How does an antibody hold on to a surface where charge and grease lie side by side? That was the problem posed by this largely helical site, where acidic side chains and arginines alternate with leucines. The target was an Immunity protein 35 domain-containing protein from Actinomycetes, and the binder was an antibody Fv. Every structure and binding effect I describe was computed, and none was measured.

Target sequence: MTQDELELDMRRLNLPTFAYSLGSDRDEAYCLTHEADGWHVYYSERGNRNSEEVFSTEAAACARLRERVLSDGAVRQWMSGHGNP

Starting design: VH: QVQLLQGGAGLLKPSETLSLTCAVYGGSVSDFYWSWIRQPPGKGLEWIGEINPLGITFYNPSLESRISISVDTSKNQVFLRVRFVTAADTAVYFCSGLSIGGPEPPLEDIWGQGTMVTVSS VL: DIVMTQSPLSLPVTPGEPASISCRSSQSLQTGRDKDSLVWYLQKPGQAPHLLIYLNSKRASGVPGRFSGSGSGTDFTLKISRVEVEDVGVYYCMQDLQTTLTFGQGTKLEIK

The two are predicted to dock like this:
């Protein structure tokens, strides 16, 4: 799974696009970045990288980002108000 | 490989309820986006609706009041119901599955064989 | 709803020649990653449709390299670099930007 496929999946799940950032850092979001030492997955908050994890492959990082966004309590609360059954 | 087998009645009278099934073999129904698509004879494709891996449904607004799509995980099946059918609902009905968040290869979709549904005039 | 408009609706071709099919959307299909949420399907005679192209430019699994997608925003093109007899059928564009999906009218590709 590539980042473009991950973005498609998360949009088709109707996840809030403000909750994640693929390819760059964004405040108050789960971020996935490709850096010299691998693929980084973290939560960006006030200039800090919280709970940062580094992966050797894009696919592993994408799977992890997806998992963290879907497990986030604020994201799940937002989804219950925006098109849930 | 994942395969789909469609079932359900193909001949209806006006005002009856259309009930179609899509049985899933070689995979879990829970791992896919499931769509229903119909095609009137000699016409193009019309999206009916979908149920996503989170169990959330989205429907074509023109049909929404008459449609329900559901999944039964114990039977590994996807269902479509269309209430109050008319001659305008005469079409071939397809179920389609798509897995985005799973496999490493480029995306591929799977389709049922189609079910011809005729609503008498 | 996003309206998808295809042209031509009928496309007679000679095998070995290139072919192009146009699709226009009533609003931009561009996503936040500068990708376009546009899909191409082929329905061969007597068959269910199958996925050719997703995200406007990515070939689905098993799709030959002679198929390519281009364009952006509201104007998209499916190209077949050298048409083969097995490419006969109806080609549909579709948008998956919104949770309500919409198809174009279809383009029938047939051998002259």
């Amino acid at each position: 799974m590539t980042q473009d496929e991950l973005e498609l999946d998360m949009r088709r799940l109707n996840l809030p696009t403000f909750a994640y950032s693929l390819g760059s850092d964004r405040d108050e979001a789960y971020c996935l970045t490709h850096e010299a030492d691998g693929w980084h997955v973290y939560y960006s908050e006030r200039g800090n990288r919280n709970s940062e994890e580094v992966f050797s492959t894009e696919a592993a990082a994408c799977a992890r980002l997806r998992e963290r966004v879907l497990s986030d309590g604020a994201v799940r609360q937002w989804m219950s108000g925006h098109g849930n059954p | 490989q994942v395969q789909l087998l469609q079932g359900g009645a193909g001949l209806l009278k006006p005002s009856e309820t259309l009930s179609l099934t899509c049985a899933v073999y070689g995979g879990s129904v829970s791992d896919f986006y499931w769509s229903w698509i119909r095609q009137p004879p000699g016409k193009g494709l019309e999206w009916i609706g979908e149920i996503n891996p989170l169990g959330i449904t989205f429907y074509n607004p023109s049909l929404e009041s008459r449609i329900s799509i559901s999944v039964d995980t114990s039977k590994n099946q996807v269902f479509l119901r269309v209430r109050f059918v008319t001659a305008a609902d005469t079409a071939v009905y397809f179920c389609s599955g798509l897995s985005i968040g799973g496999p490493e290869p480029p995306l591929e979709d799977i389709w049922g064989q189609g079910t011809m549904v005729t609503v008498s005039s | 709803d996003i309206v998808m408009t295809q042209s031509p609706l009928s496309l007679p071709v000679t095998p070995g020649e290139p072919a192009s099919i146009s699709c226009r959307s009533s609003q931009s299909l561009q996503t936040g990653r500068d990708k376009d949420s546009l899909v191409w399907y082929l329905q061969k005679p007597g068959q269910a449709p199958h996925l050719l192209i997703y995200l406007n430019s990515k070939r689905a699994s098993g799709v030959p390299g002679r198929f390519s997608g281009s364009g952006s925003g509201t104007d998209f093109t499916l190209k077949i670099s050298r048409v083969e007899v097995e490419d006969v059928g109806v080609y549909y564009c579709m948008q998956d930007l919104q949770t309500t999906l919409t198809f174009g009218q279809g383009t029938k590709l047939e051998i002259k």

Numbering runs sequentially along each chain. Binder residues are marked VH or VL, and unmarked residues belong to the target. Each variant was built on, and compared with, the best design so far, which I call the template.

## VL position 31

We begin in CDR-L1, with T to F at position 31. The threonine only grazed the target's E7 and R11. Basically, the substitution pushed predicted binding nowhere. The ring lay against both residues, and VL K35 gained a salt bridge to E7, but VL R33 lost its hold on D4, E7 and L22. Gains and losses probably cancelled, and the template stayed.

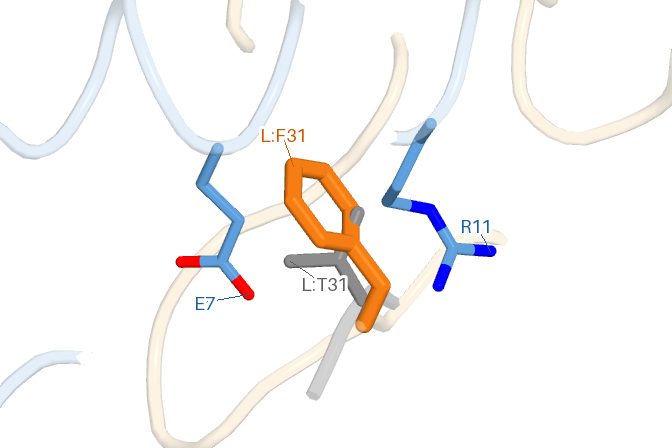
VL T to F at position 31 beside E7 and R11, with the old side chain gray, the new one orange and target residues blue. Here and below, any dashes link polar atoms that lie close in one sampled model; only those that persist from model to model count as bonds in the text.

## Isoleucine at VH position 54

Next came L to I at position 54, in CDR-H2, where the leucine rested on the target's L13. The modelled complex held about as tightly as the template's. Isoleucine touched L13, L70 and M79, so one branched hydrocarbon apparently served as well as another. Leucine was kept.

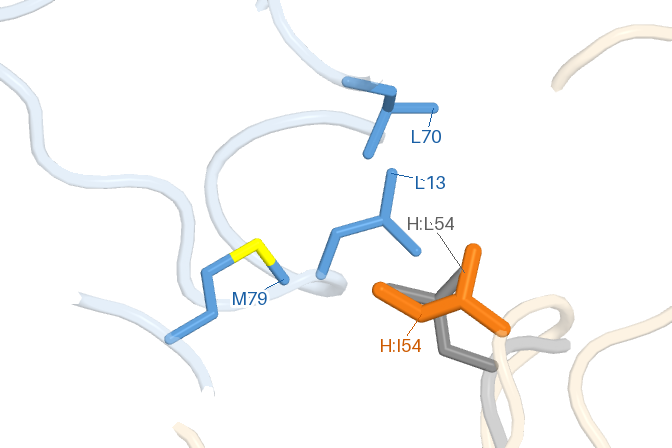
VH L to I at position 54, with L13, L70 and M79.

## Glycine at VH position 54

The same leucine, lying against L13, was changed by L to G at position 54. My reading of the prediction was that this weakened binding severely. No reliable bound arrangement emerged, so there were no contacts to inspect. Presumably the target's greasy patch needed a side chain to cover it.

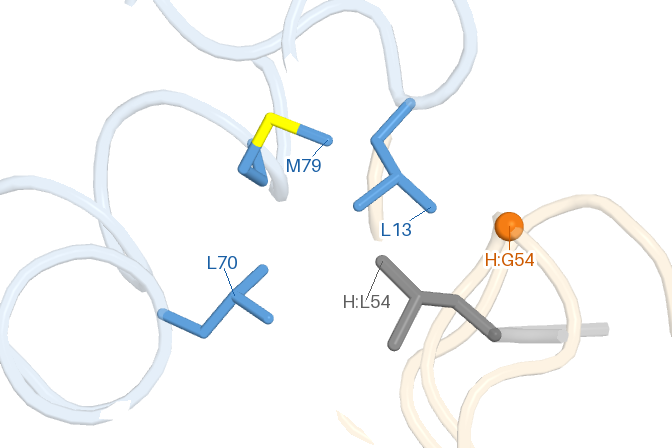
VH L to G at position 54, with L13, L70 and M79.

## VH position 106

In CDR-H3 we had P to G at position 106, where the proline just brushed E5. This pushed computed binding upward, and the variant became the template. The glycine backbone hydrogen-bonded to E5, and neighboring VH L107 settled against L8. Proline has no amide hydrogen to offer a carboxylate, so glycine probably supplied the missing donor, along with freedom for the loop to adjust.

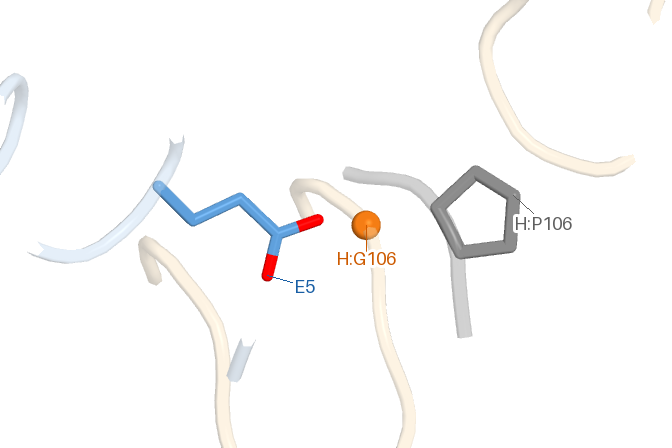
VH P to G at position 106, with E5.

## VL position 96

Then came D to V at position 96, in CDR-L3. The aspartate's backbone hydrogen-bonded to R11, though its starting salt bridge to R12 was absent in this template. The complex was predicted to bind more tightly, and valine was carried forward. Yet it only skimmed L8 and R12, so the contacts do not explain the gain. Perhaps it spared the cost of stripping water from a poorly paired charge.

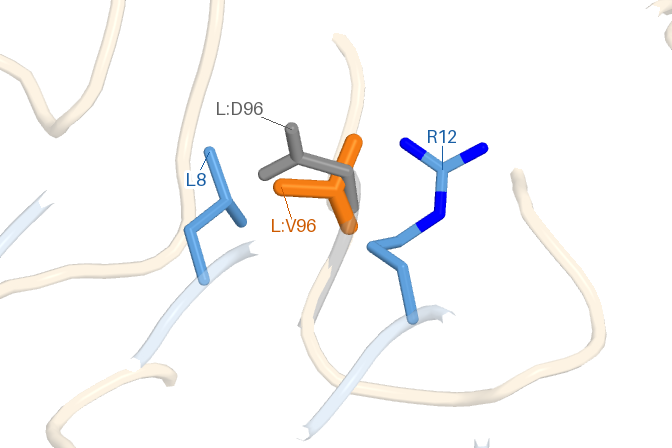
VL D to V at position 96, with L8 and R12.

## VL position 99

Along the same loop was T to L at position 99, where threonine leaned on N14. The calculation suggested weaker binding, and threonine stayed. Leucine still met N14, and contacts even appeared elsewhere, including a salt bridge from VL R33 to E7. That leaves the loss unexplained, although a larger hydrocarbon may suit a polar asparagine poorly.

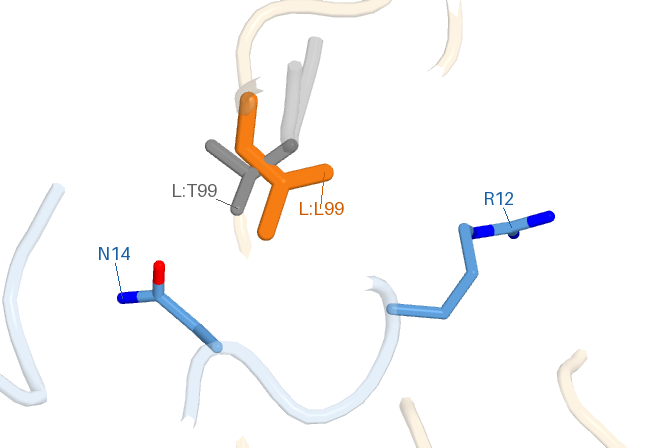
VL T to L at position 99, with R12 and N14.

## VH position 103

Back in CDR-H3 came P to I at position 103. The proline made only glancing contact with M1 and A59. Predicted binding essentially did not move, and the template stood. Isoleucine was just as distant from both, suggesting that this side chain lay at the margin of the interface.

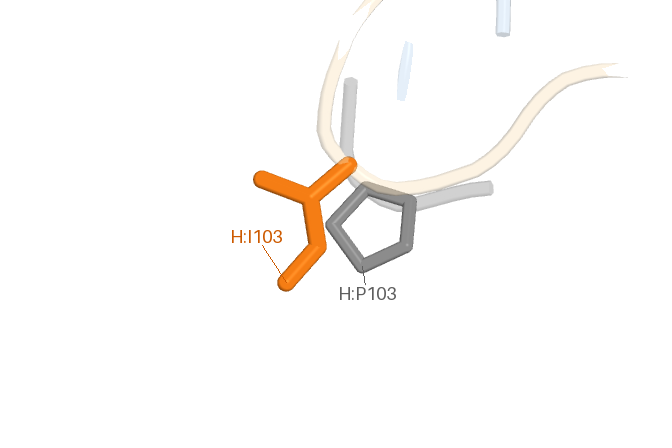
VH P to I at position 103, with no target residue near enough to draw.

## VL position 33

Now consider R to N at position 33, in CDR-L1. The arginine formed a salt bridge with D4, hydrogen-bonded to Q3 and the L22 backbone, and lay along Q3, E7 and L22. The modelled complex bound less tightly, so arginine remained. Asparagine made only faint contacts around E7, R11 and L22, and nearby residues reshuffled theirs. It probably lacked both the reach and the charge to tie these partners together.

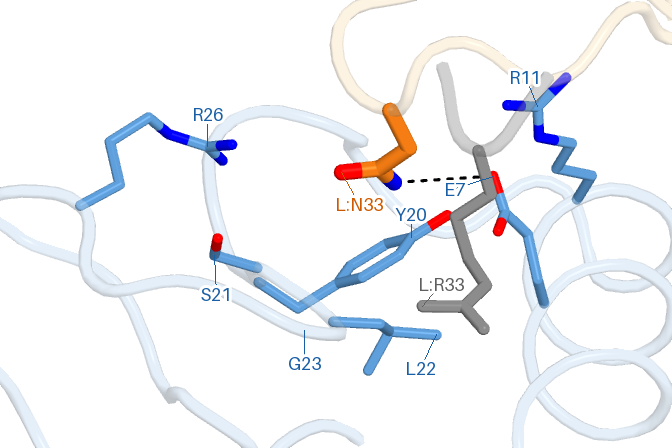
VL R to N at position 33, with target residues including E7, R11 and L22.

## Histidine at VH position 54

We return to CDR-H2 for L to H at position 54. In this template, the leucine touched both L13 and L70. Here the prediction was a large loss of binding, and leucine stayed. Histidine kept only L13, VH P53 came away from L13, and VL Y54 lost its hydrogen bond to E5. Taken with isoleucine and glycine, this suggested a need for aliphatic bulk, which a flat, polar ring could not meet.

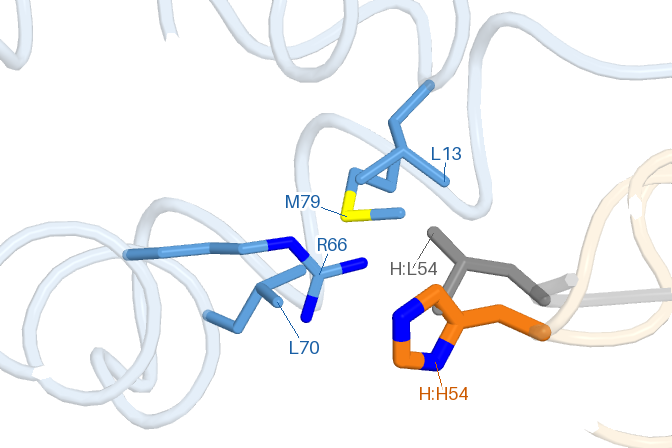
VH L to H at position 54, with L13, R66, L70 and M79.

## VH position 107

Next was L to V at position 107, in CDR-H3, where leucine sat against the target's L8. This pushed expected binding downward, and the substitution was dropped. Valine still reached L8, but VH contacts with M1, L13 and L70 disappeared while VL gained contacts with D4, E7 and L8. The shorter side chain may have let the target tilt toward VL.

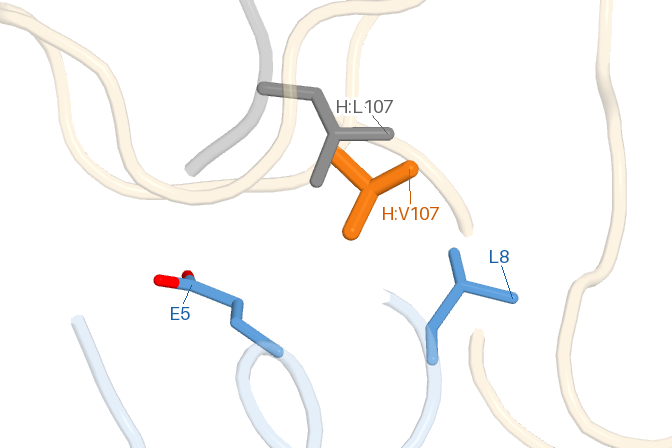
VH L to V at position 107, with E5 and L8.

## Serine at VH position 102

In the same loop came G to S at position 102. The glycine shared a backbone-to-backbone hydrogen bond with M1. The variant was computed to bind about as tightly as the template, which was retained. Serine found no lasting partner, and VH P105 left T2. Those contacts at the target's N-terminus were apparently worth little.

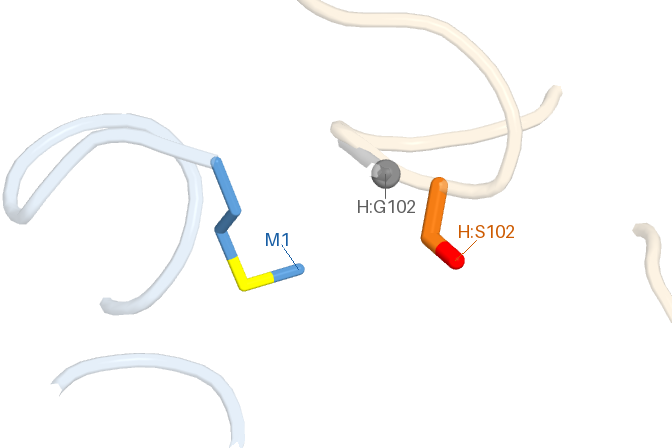
VH G to S at position 102, with M1.

## VL position 34

In CDR-L1 we then had D to G at position 34, where the aspartate had no persistent contact with the target. The prediction pointed to stronger binding, and this variant became the template. Glycine had no persistent contact either, so direct interactions offer no explanation. It may have relaxed the loop, or removed a negative charge facing the acidic stretch around D4 and E7.

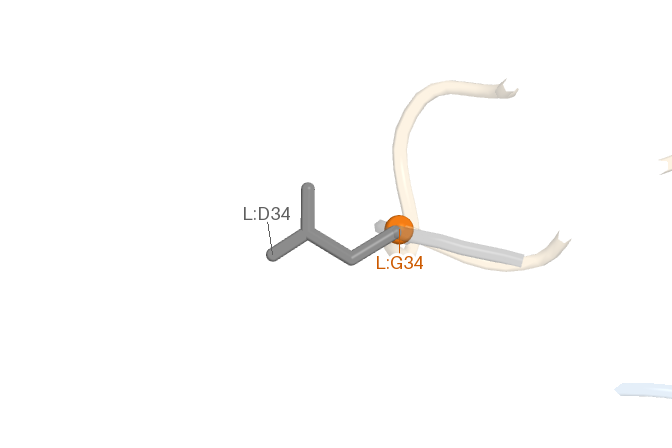
VL D to G at position 34, with no target residue near enough to draw.

## VH position 101

Then came G to N at position 101, in CDR-H3, where glycine lightly touched M1 and E5. This drove modelled binding down, so glycine stayed. Asparagine pressed against M1, and VH L107 gained contact with E5. Added contacts hardly explain a loss, but the loop may have needed glycine's small size or backbone freedom.

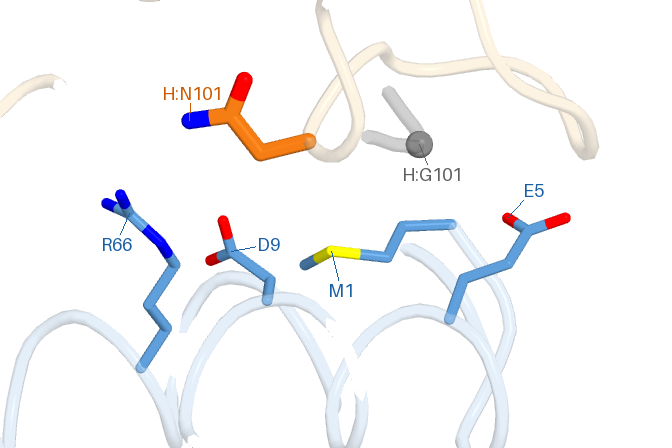
VH G to N at position 101, with M1, E5, D9 and R66.

## Glutamine at VH position 102

Next door was G to Q at position 102, again replacing the glycine whose backbone bonded to M1. The predicted complex was about as tight as before, and the template was unchanged. Glutamine rested against M1, VH G101 took over the backbone bond, and VH P105 lost T2. As with serine, the loop's edge seemed able to rearrange cheaply.

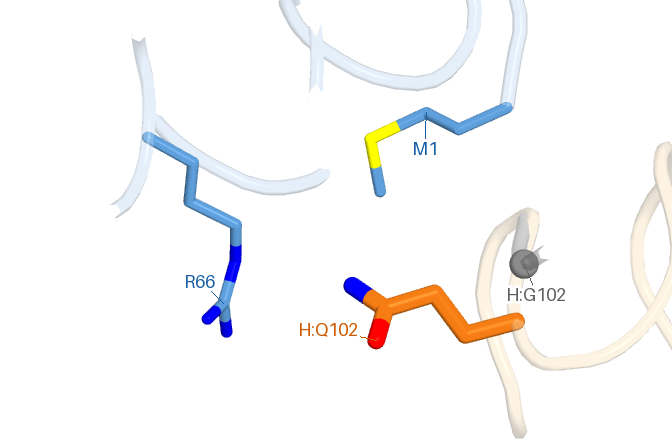
VH G to Q at position 102, with M1 and R66.

## VH position 52

In CDR-H2 came N to L at position 52, where asparagine lay against L13. By the calculation, this weakened binding, and asparagine was kept. The new leucine also touched L13, but VH L54 slid off L13 and L70 toward M79. The added hydrocarbon probably displaced a better-placed neighbor.

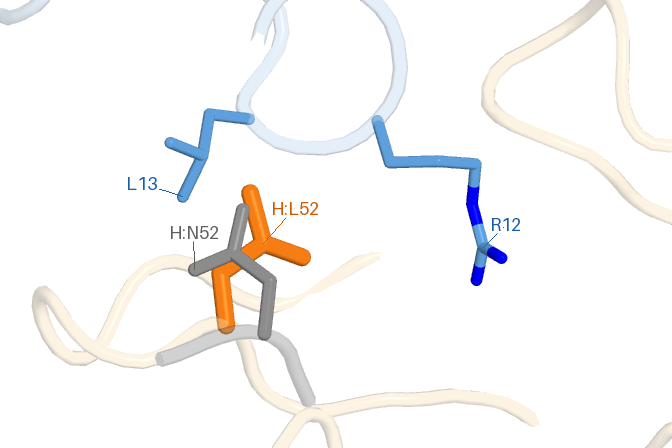
VH N to L at position 52, with R12 and L13.

## VL position 32

In CDR-L1 we had G to V at position 32, where the glycine backbone hydrogen-bonded to E7. Predicted binding stayed roughly level, and the template stood. Valine merely brushed E7. VL R33 lost hydrogen bonds to E7 and L22 but gained a salt bridge to E7, while VH N52 bonded to the R12 backbone. It looked like an even trade.

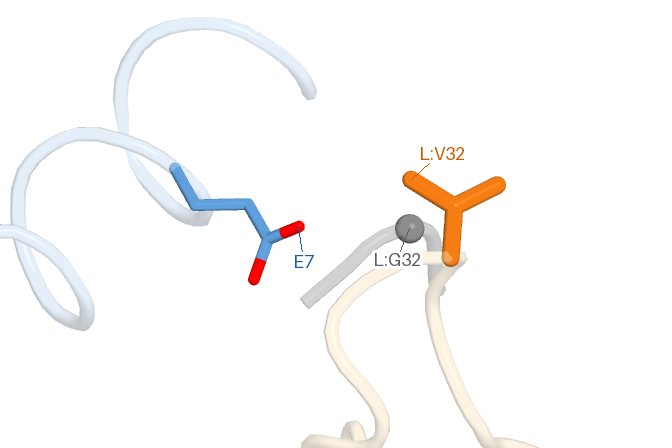
VL G to V at position 32, with E7.

## What the target asked for

The best design carried P to G at position 106 in VH, with D to V at position 96 and D to G at position 34 in VL. It was predicted to bind far better than the starting design, with a confidently modelled interface.

Final design: VH: QVQLLQGGAGLLKPSETLSLTCAVYGGSVSDFYWSWIRQPPGKGLEWIGEINPLGITFYNPSLESRISISVDTSKNQVFLRVRFVTAADTAVYFCSGLSIGGPEPGLEDIWGQGTMVTVSS VL: DIVMTQSPLSLPVTPGEPASISCRSSQSLQTGRGKDSLVWYLQKPGQAPHLLIYLNSKRASGVPGRFSGSGSGTDFTLKISRVEVEDVGVYYCMQVLQTTLTFGQGTKLEIK

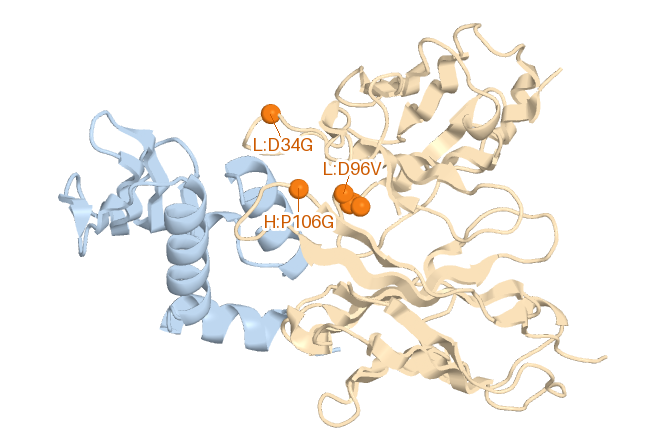
The whole final complex, with the target pale blue, the binder pale orange and side chains that differ from the start as orange spheres.

So what did the predictions favor? On the greasy patches, they favored aliphatic side chains of the right size: leucine or isoleucine at VH 54 against L13 and L70, and leucine at VH 107 against L8. Along the acidic stretch, they favored arginine at VL 33, reaching from D4 to L22, and glycine at VH 106, offering its backbone to E5. Neutral residues did better than aspartate at VL 34 and VL 96. Other contacts were present in both the starting and final designs but were never tested by substitution, including VH Y33 with D9, VH E50 with R12 and VL K35 with D4.

The predictions argued against glycine or histidine at VH 54, and against shortening VH L107 or VL R33. They also disfavored leucine in place of VH N52 or VL T99, and asparagine in place of VH G101. The substitutions at VH 102, VH 103, VL 31 and VL 32 made little difference, and extra contact alone was a poor guide to predicted binding.